# A nanobody on the loops and helix of a HicB-like antitoxin

The binder covers a stretch of loop and a neighbouring helix on a HicB-like antitoxin domain-containing protein from Lactobacillales. This surface mixes acidic side chains, hydrophobic ones and exposed backbone.

Target sequence: MNPITKIWRRKMKKRLVVYPAIFDDSENKKGVYSVEFPDVPDALTYGNSLAEALDRAPEALGLSLYELENLPDPSDINDIRKKNPQAIVNLVSVDLEKIRLTVKVPYVRKNTTLPADIAQQAEERNINFSETLLEGLKQKLKP

Starting nanobody: DVQLVESGGGLVQPGGSLRLSCAASESIAGLKNLAWYRQGPGEQRELVAVINIAGNTNYADSVKGRFTISRDNAKNMVYLLMSNLRPEDTAVYYCNRGSRYPWGQGTQVTVSS

In silico complex, binder last:
Amino acid sequence: MNPITKIWRRKMKKRLVVYPAIFDDSENKKGVYSVEFPDVPDALTYGNSLAEALDRAPEALGLSLYELENLPDPSDINDIRKKNPQAIVNLVSVDLEKIRLTVKVPYVRKNTTLPADIAQQAEERNINFSETLLEGLKQKLKP
Amino acid sequence: DVQLVESGGGLVQPGGSLRLSCAASESIAGLKNLAWYRQGPGEQRELVAVINIAGNTNYADSVKGRFTISRDNAKNMVYLLMSNLRPEDTAVYYCNRGSRYPWGQGTQVTVSS
């Protein structure tokens, strides 16, 4: 085996997850499905056909989860089916790392002022100001 | 819980335009999905437009090309720009983040000559 073949075996990082999804056309015209995830209430999409709904479901799931370090536990699909006998219940998988790499999160510019000595020290240590500010704000925004 | 309040409905003639607004009680910047639904007389409520946190949109075939959903995270607003309105667009329109969340009062759109 040559060195190039060994290098090519190094895979991109993956973060695969699977969750049950409810595909329901009872609140829409027949054949138009809303897609919801019992374990991920923020995940929502729909399709003008079941095929489109299935095609869009992984992105909806991934967008809701990709920032989380600790993921919710998936429900048992059979329990979900029992609670939703009139809906299609199916497993949906997504690679959260792939979603993270393709997401363009809206950002706003905020200008701020820091003491010069602190700013210089941060620059010397290659500290990312925007990431540091974001982390601090996330901590303050916790309930 | 985020409260969403619909406004901007009214009476409009066929072919006209109307912009619906949805004001949120809290920041919408972190909300993964925002949607407009509608319910016509004697009909079930239906999903008509979705916009996700990445800005991707999806529309019901019946409104595709005529309606545009948008979100303004700075103003905590969701909009539905409706153009080339038809009588069958007559409905109460609702803004929500999924059908499992509480519904607001909605805003009435009536398309009539």

Residues are numbered sequentially along each chain, without an antibody numbering scheme. Every structure and binding effect here comes from a structure prediction model's assessment of the interface, and none is measured. Each variant is built on and compared with the reference, the best design so far.

## Where the three CDRs meet the target

The first variant combines V50E and R100F. The binder's Val50 rests on target Tyr46, and its Arg100 forms a salt bridge with target Glu36. The pair is predicted to be neutral, so the reference stays. Glu50 hydrogen-bonds to target Thr45, Phe100 lies against target Glu36, Phe37, Pro38 and Pro41, and binder Asn33 loses its backbone bond to target Asp42. Gains and losses may cancel.

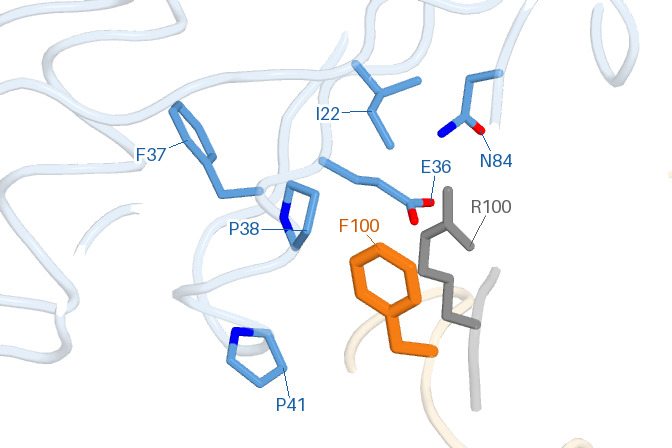
R100F near target Glu36, Phe37, Pro38 and Pro41, with the old side chain gray, the new one orange and target residues blue. Throughout, dashed lines are the polar contacts of just the one model drawn; the text counts only contacts that most of the models share.

Next come N33P, N52L, I53V and S99I. Binder Asn33 bonds to the target's Asp42 backbone and touches Leu44, Asn52 packs against target Leu63, Ile53 grazes it, and Ser99 bonds to target Glu36. The variant underperforms in silico and is dropped. It has no reliable placement, perhaps because several polar groups vanish at once.

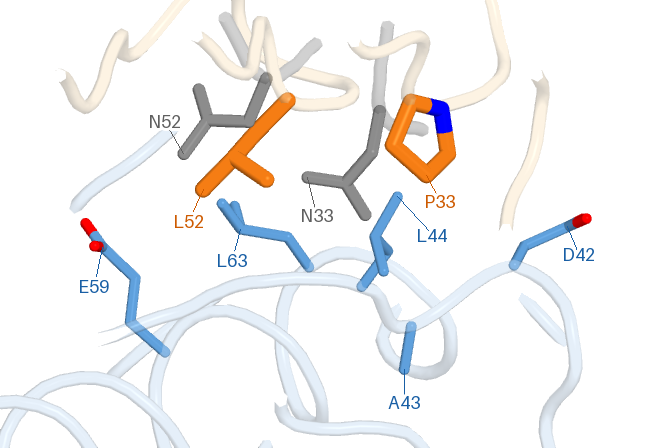
N33P and N52L near target Asp42, Leu44, Glu59 and Leu63.

N52K and R97K put lysines where the binder touches target Leu63 and forms a salt bridge with target Asp42, respectively. Together they are predicted to diminish binding and are not kept. The model cannot settle on a complex, so contacts offer no explanation, though a charge beside leucine may be unwelcome.

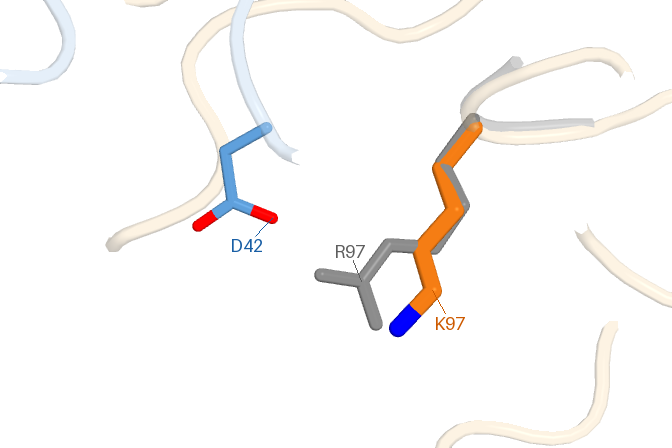
R97K near target Asp42, with the variant laid onto the reference pose.

N33H and A54I replace the asparagine bonded to the target's Asp42 backbone and an alanine that only brushes target Leu63 and Lys104. This variant is far superior by the score and becomes the reference. His33 keeps the backbone bond while packing on target Ala43, Leu44 and Ala60, and Ile54 reaches target Val103. Added packing seemingly outweighs the loss of binder Arg97's salt bridge, though neither edit can take sole credit.

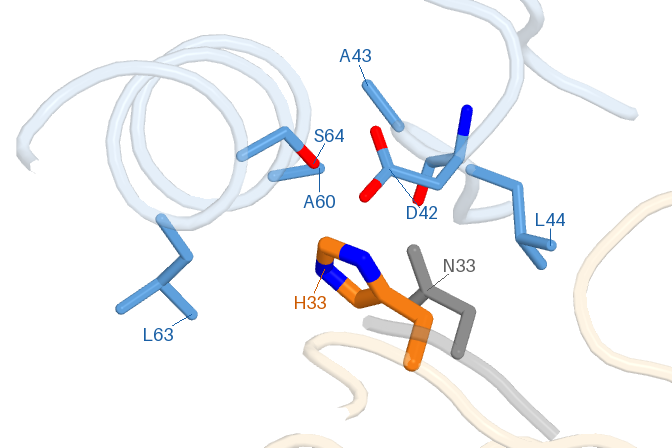
N33H among target Asp42, Ala43, Leu44 and Ala60.

## CDR2 and its neighbours along the target's Tyr46 loop

N58M changes a residue that bonds to the target's Tyr46 backbone and packs on Tyr46 and Arg56. It comes with G98W, at a glycine just grazing target Leu44. The combination is predicted to be strongly deleterious and is discarded. No dependable pose emerges; tryptophan may simply lack room where glycine sat.

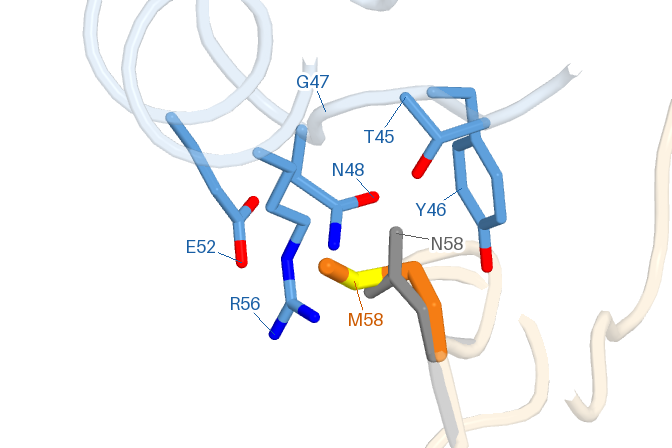
N58M near target Tyr46 and Arg56, with the variant laid onto the reference pose.

Another variant carries H33N, I54L, N56G and N58Q. In the reference, these binder positions respectively meet the target's Asp42–Leu44 segment and Ala60, pack on its Val103, bond to its Glu59, and hold its Tyr46 backbone. The set is predicted to be harmful, leaving the reference in place. Gln58 adds bonds to target Thr45, Glu52 and Arg56, and Leu54 touches target Leu63 and Val103. But Asn33 packs less widely, Gly56 holds nothing, and binder Val50, Tyr59 and Ala60 lose contacts with target Tyr46, which probably costs more.

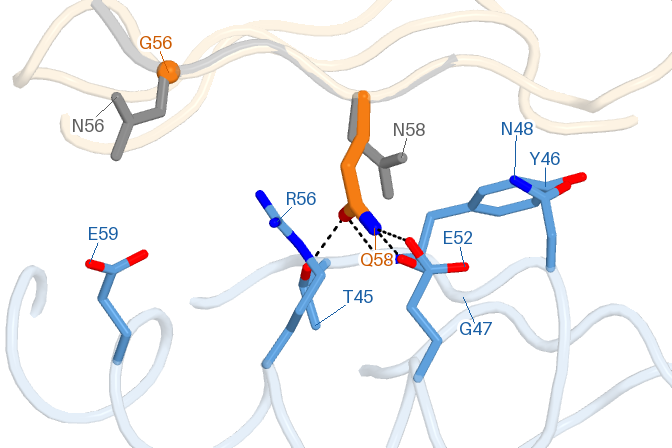
N58Q and N56G near target Thr45, Tyr46, Glu52, Arg56 and Glu59.

H33L, N52Y, N56H and Y101F arrive together. Binder His33 sits against target Leu44 and Ala60, both asparagines bond to target Glu59, and Tyr101 rests on target Pro41. The variant underperforms badly in silico and is set aside. Without a trustworthy structure the cause is open, but replacing both partners of Glu59 could contribute.

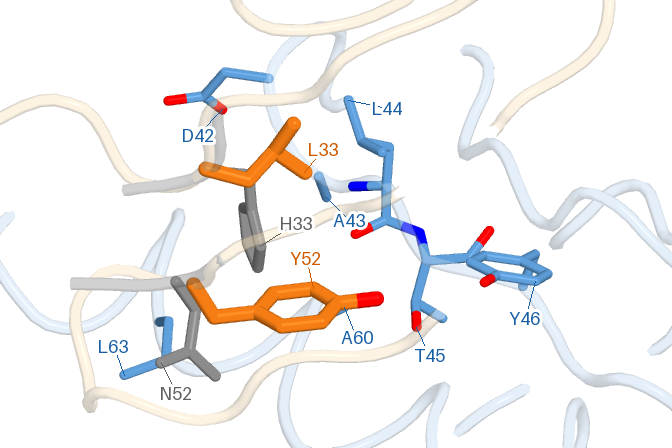
H33L and N52Y near target Leu44, Tyr46, Ala60 and Leu63, with the variant laid onto the reference pose.

I53V and N58S shorten a residue that skims target Leu63 and the one bonded to the target's Tyr46 backbone. The edits are predicted to be harmless, with no gain, so the reference stands. Val53 now packs on Leu63, while Ser58 leaves Tyr46 and bonds to target Arg56. The asparagine's backbone bond therefore looks replaceable.

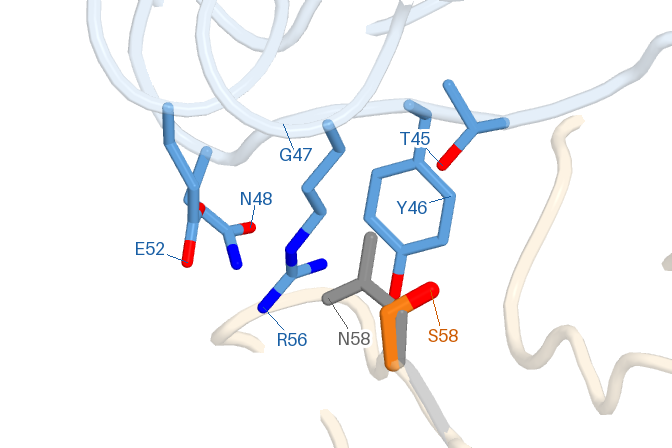
N58S near target Tyr46 and Arg56.

## CDR3 and the target's proline-bearing loop

H33T alters the histidine lying on target Ala43, Leu44 and Ala60. Its companion, R100V, removes an arginine that now bonds to the target's Phe37 and Pro38 backbone and packs on Pro38 and Pro41. The result is inferior by the score and is not retained. Thr33 keeps the Asp42 bond but packs only on Leu44, Val100 touches only Pro41, and several binder contacts with target Tyr46 disappear. The shorter side chains probably cover too little.

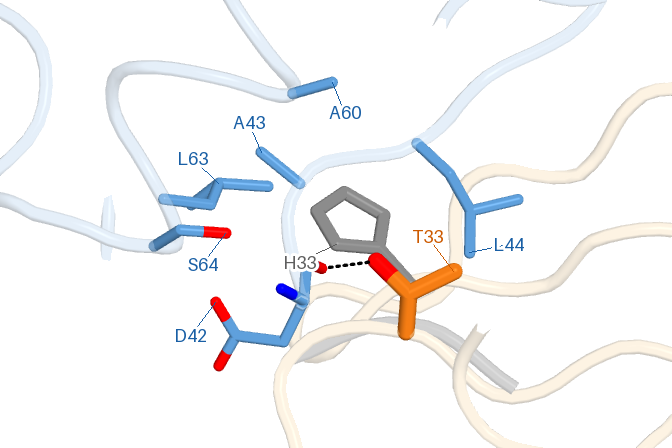
H33T near target Asp42, Ala43, Leu44 and Ala60.

R97Q and R100L replace two binder arginines, the first only skirting target Pro41, Asp42 and Leu44, the second bonded to the target's Phe37 and Pro38 backbone. Binding is predicted to diminish, and the reference holds. Gln97 stays marginal, and Leu100 packs on both prolines but cannot donate side-chain hydrogen bonds. Those bonds, or positive charge near an acidic surface, may be what is missed.

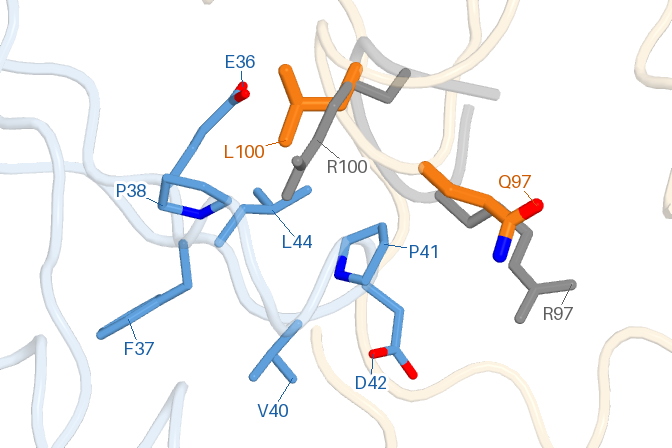
R100L and R97Q near target Phe37, Pro38, Pro41 and Asp42.

## Both flanks of the interface, from Pro38 to Val103 of the target

N58P and Y59A change the asparagine lying on target Tyr46 and Arg56, and a tyrosine whose backbone bonds to target Tyr46 and Asn48. The pair is predicted to be beneficial and is carried forward as the reference. Pro58 packs only on Arg56, Ala59 keeps the Asn48 bond, and binder Leu47 gains target Leu44. These contacts do not readily explain the improvement; proline might stiffen the binder's backbone usefully.

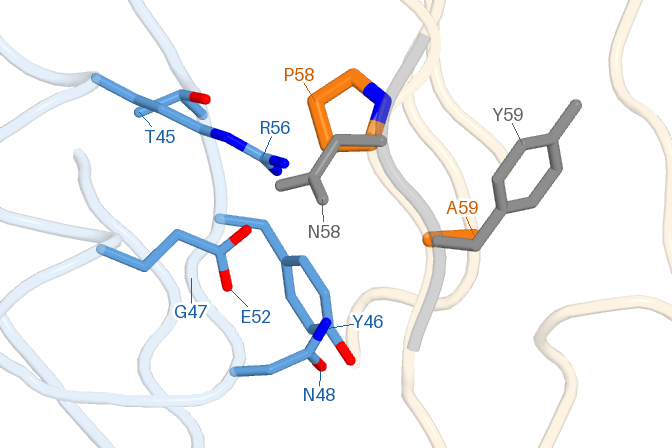
N58P and Y59A near target Tyr46, Asn48 and Arg56.

I54E, P58L, G98Y and R100S follow. Binder Ile54 packs on target Leu63 and Val103, Pro58 on target Arg56, Gly98 lies just off target Pro41 and Leu44, and Arg100 holds the target's Phe37–Pro38 backbone. This set is predicted to be very harmful and is abandoned. No convincing complex forms. A charge on a hydrophobic patch and renewed bulk at position 98 are both plausible causes.

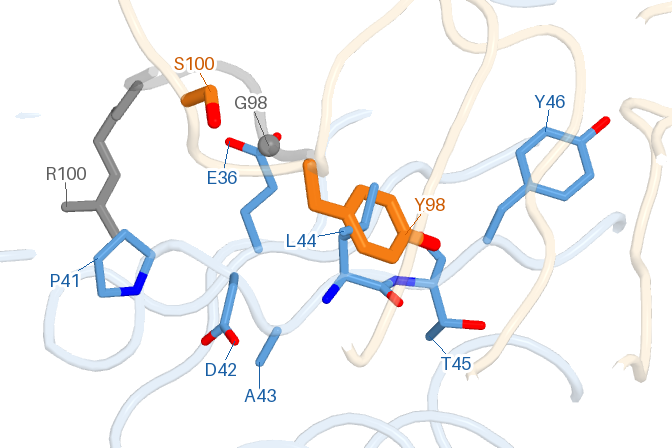
R100S and G98Y near target Glu36, Pro41, Asp42 and Leu44, with the variant laid onto the reference pose.

H33N and Y101G remove binder rings that rest, respectively, on target Leu44 and Ala60 and on target Pro41 and Asp42. By the score the variant is far inferior, so the reference remains. Asn33 retains the Asp42 bond but loses Ala60, Gly101 makes no lasting contact, and binder Arg100 lets go of target Phe37 and Pro38. New contacts from binder Lys32 and Ser99 apparently cannot replace the lost packing.

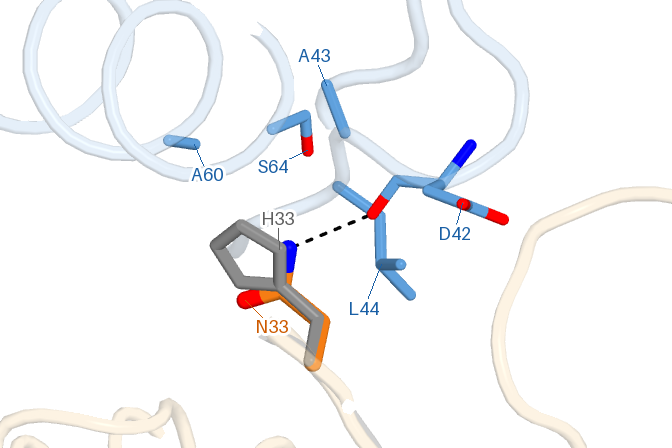
H33N near target Asp42, Leu44 and Ala60, with the earlier binder laid onto the new pose.

K32G and I54A trim a lysine that pairs with target Glu67 and lies on target Leu63 and Ser64, and the isoleucine on target Leu63 and Val103. They are predicted to diminish binding sharply and are not adopted. The binder's position becomes uncertain, plausibly because both edits loosen its hold around Leu63.

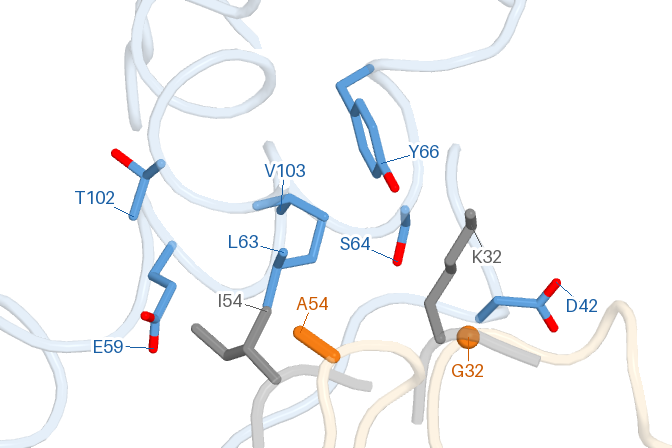
K32G and I54A near target Leu63, Ser64, Tyr66 and Val103.

I54N and R100W again replace the isoleucine against target Val103 and the arginine bonded to the target's Phe37–Pro38 backbone. This variant underperforms in silico, and the reference is unchanged. Asn54 trades its packing for a bond to the target's Lys104 backbone, while Trp100 spreads over target Glu36, Phe37, Pro38 and Pro41 without arginine's bonds. Since phenylalanine at 100 appeared in a neutral variant, the loss may owe more to position 54.

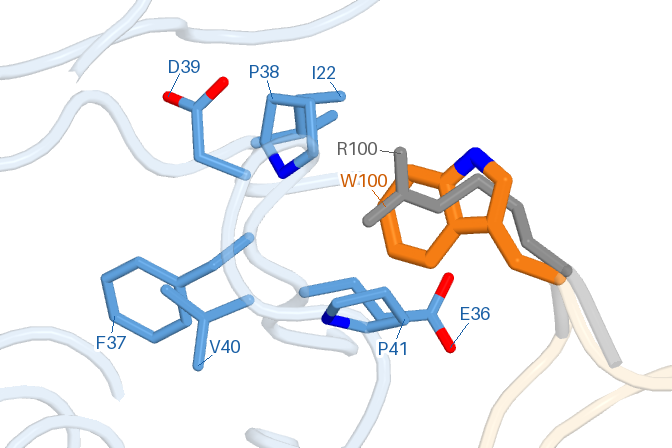
R100W near target Glu36, Phe37, Pro38 and Pro41.

S27G, H33F, N56S and P58Q make up the next variant. Binder Ser27 has no stable contact, His33 bonds to the target's Asp42 backbone and packs on Leu44 and Ala60, Asn56 bonds to target Glu59, and Pro58 touches target Arg56. The set is predicted to boost binding and becomes the reference. Gly27 stays clear of the target. Phe33 gives up the hydrogen bond but packs on target Ala43, Leu44, Ala60 and Leu63. Ser56 bonds to Arg56, Gln58 to target Thr45 and the Tyr46 backbone, and binder Arg100 and Tyr101 engage Asp42. Broader ring packing with new polar contacts probably helps, although Gln58 also appeared in a losing variant and no edit is isolated.

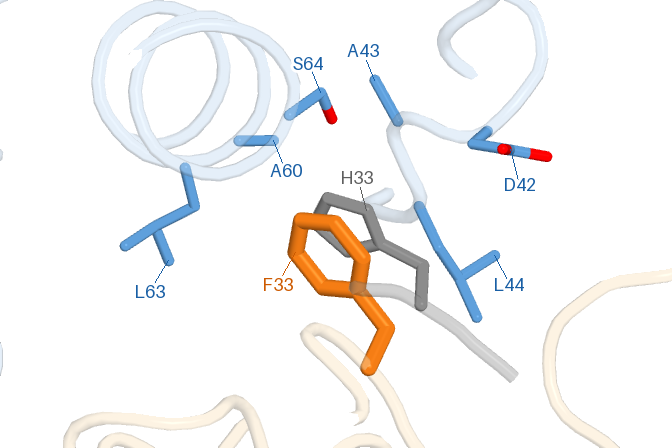
H33F among target Asp42, Ala43, Leu44, Ala60 and Leu63.

## What the target asks of a binder

That last reference is the best design overall, with a confidently modelled interface and predicted binding far better than the start. It carries S27G, N33F, A54I, N56S, N58Q and Y59A.

Final nanobody: DVQLVESGGGLVQPGGSLRLSCAASEGIAGLKFLAWYRQGPGEQRELVAVINIIGSTQAADSVKGRFTISRDNAKNMVYLLMSNLRPEDTAVYYCNRGSRYPWGQGTQVTVSS

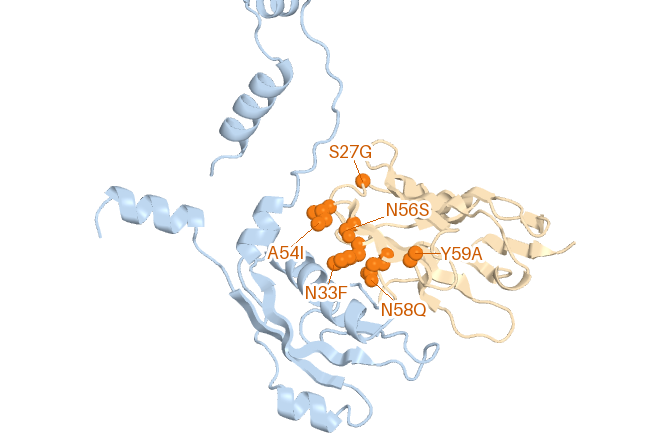
The whole final complex, with the target pale blue, the binder pale orange and side chains that differ from the start as orange spheres.

The predictions favor a flat ring, phenylalanine or histidine, at binder position 33, filling the space among target Ala43, Leu44, Ala60 and Leu63, and isoleucine at 54 against target Val103. Around that core they favor keeping Lys32 for target Glu67, Asn52 for target Glu59, and Arg100 and Tyr101 for target Pro41 and Asp42. Binder position 58 accommodates glutamine, asparagine, serine or proline near target Arg56, while the backbone of binder residues 59–61 pairs with target Tyr46 and Asn48.

Because edits always came in groups, the warnings are inferences too. The predictions disfavor bulky rings in place of Gly98, small or polar residues at 54, methionine or leucine at 58, short or aliphatic replacements for Arg100, and stripping the rings from positions 33 and 101.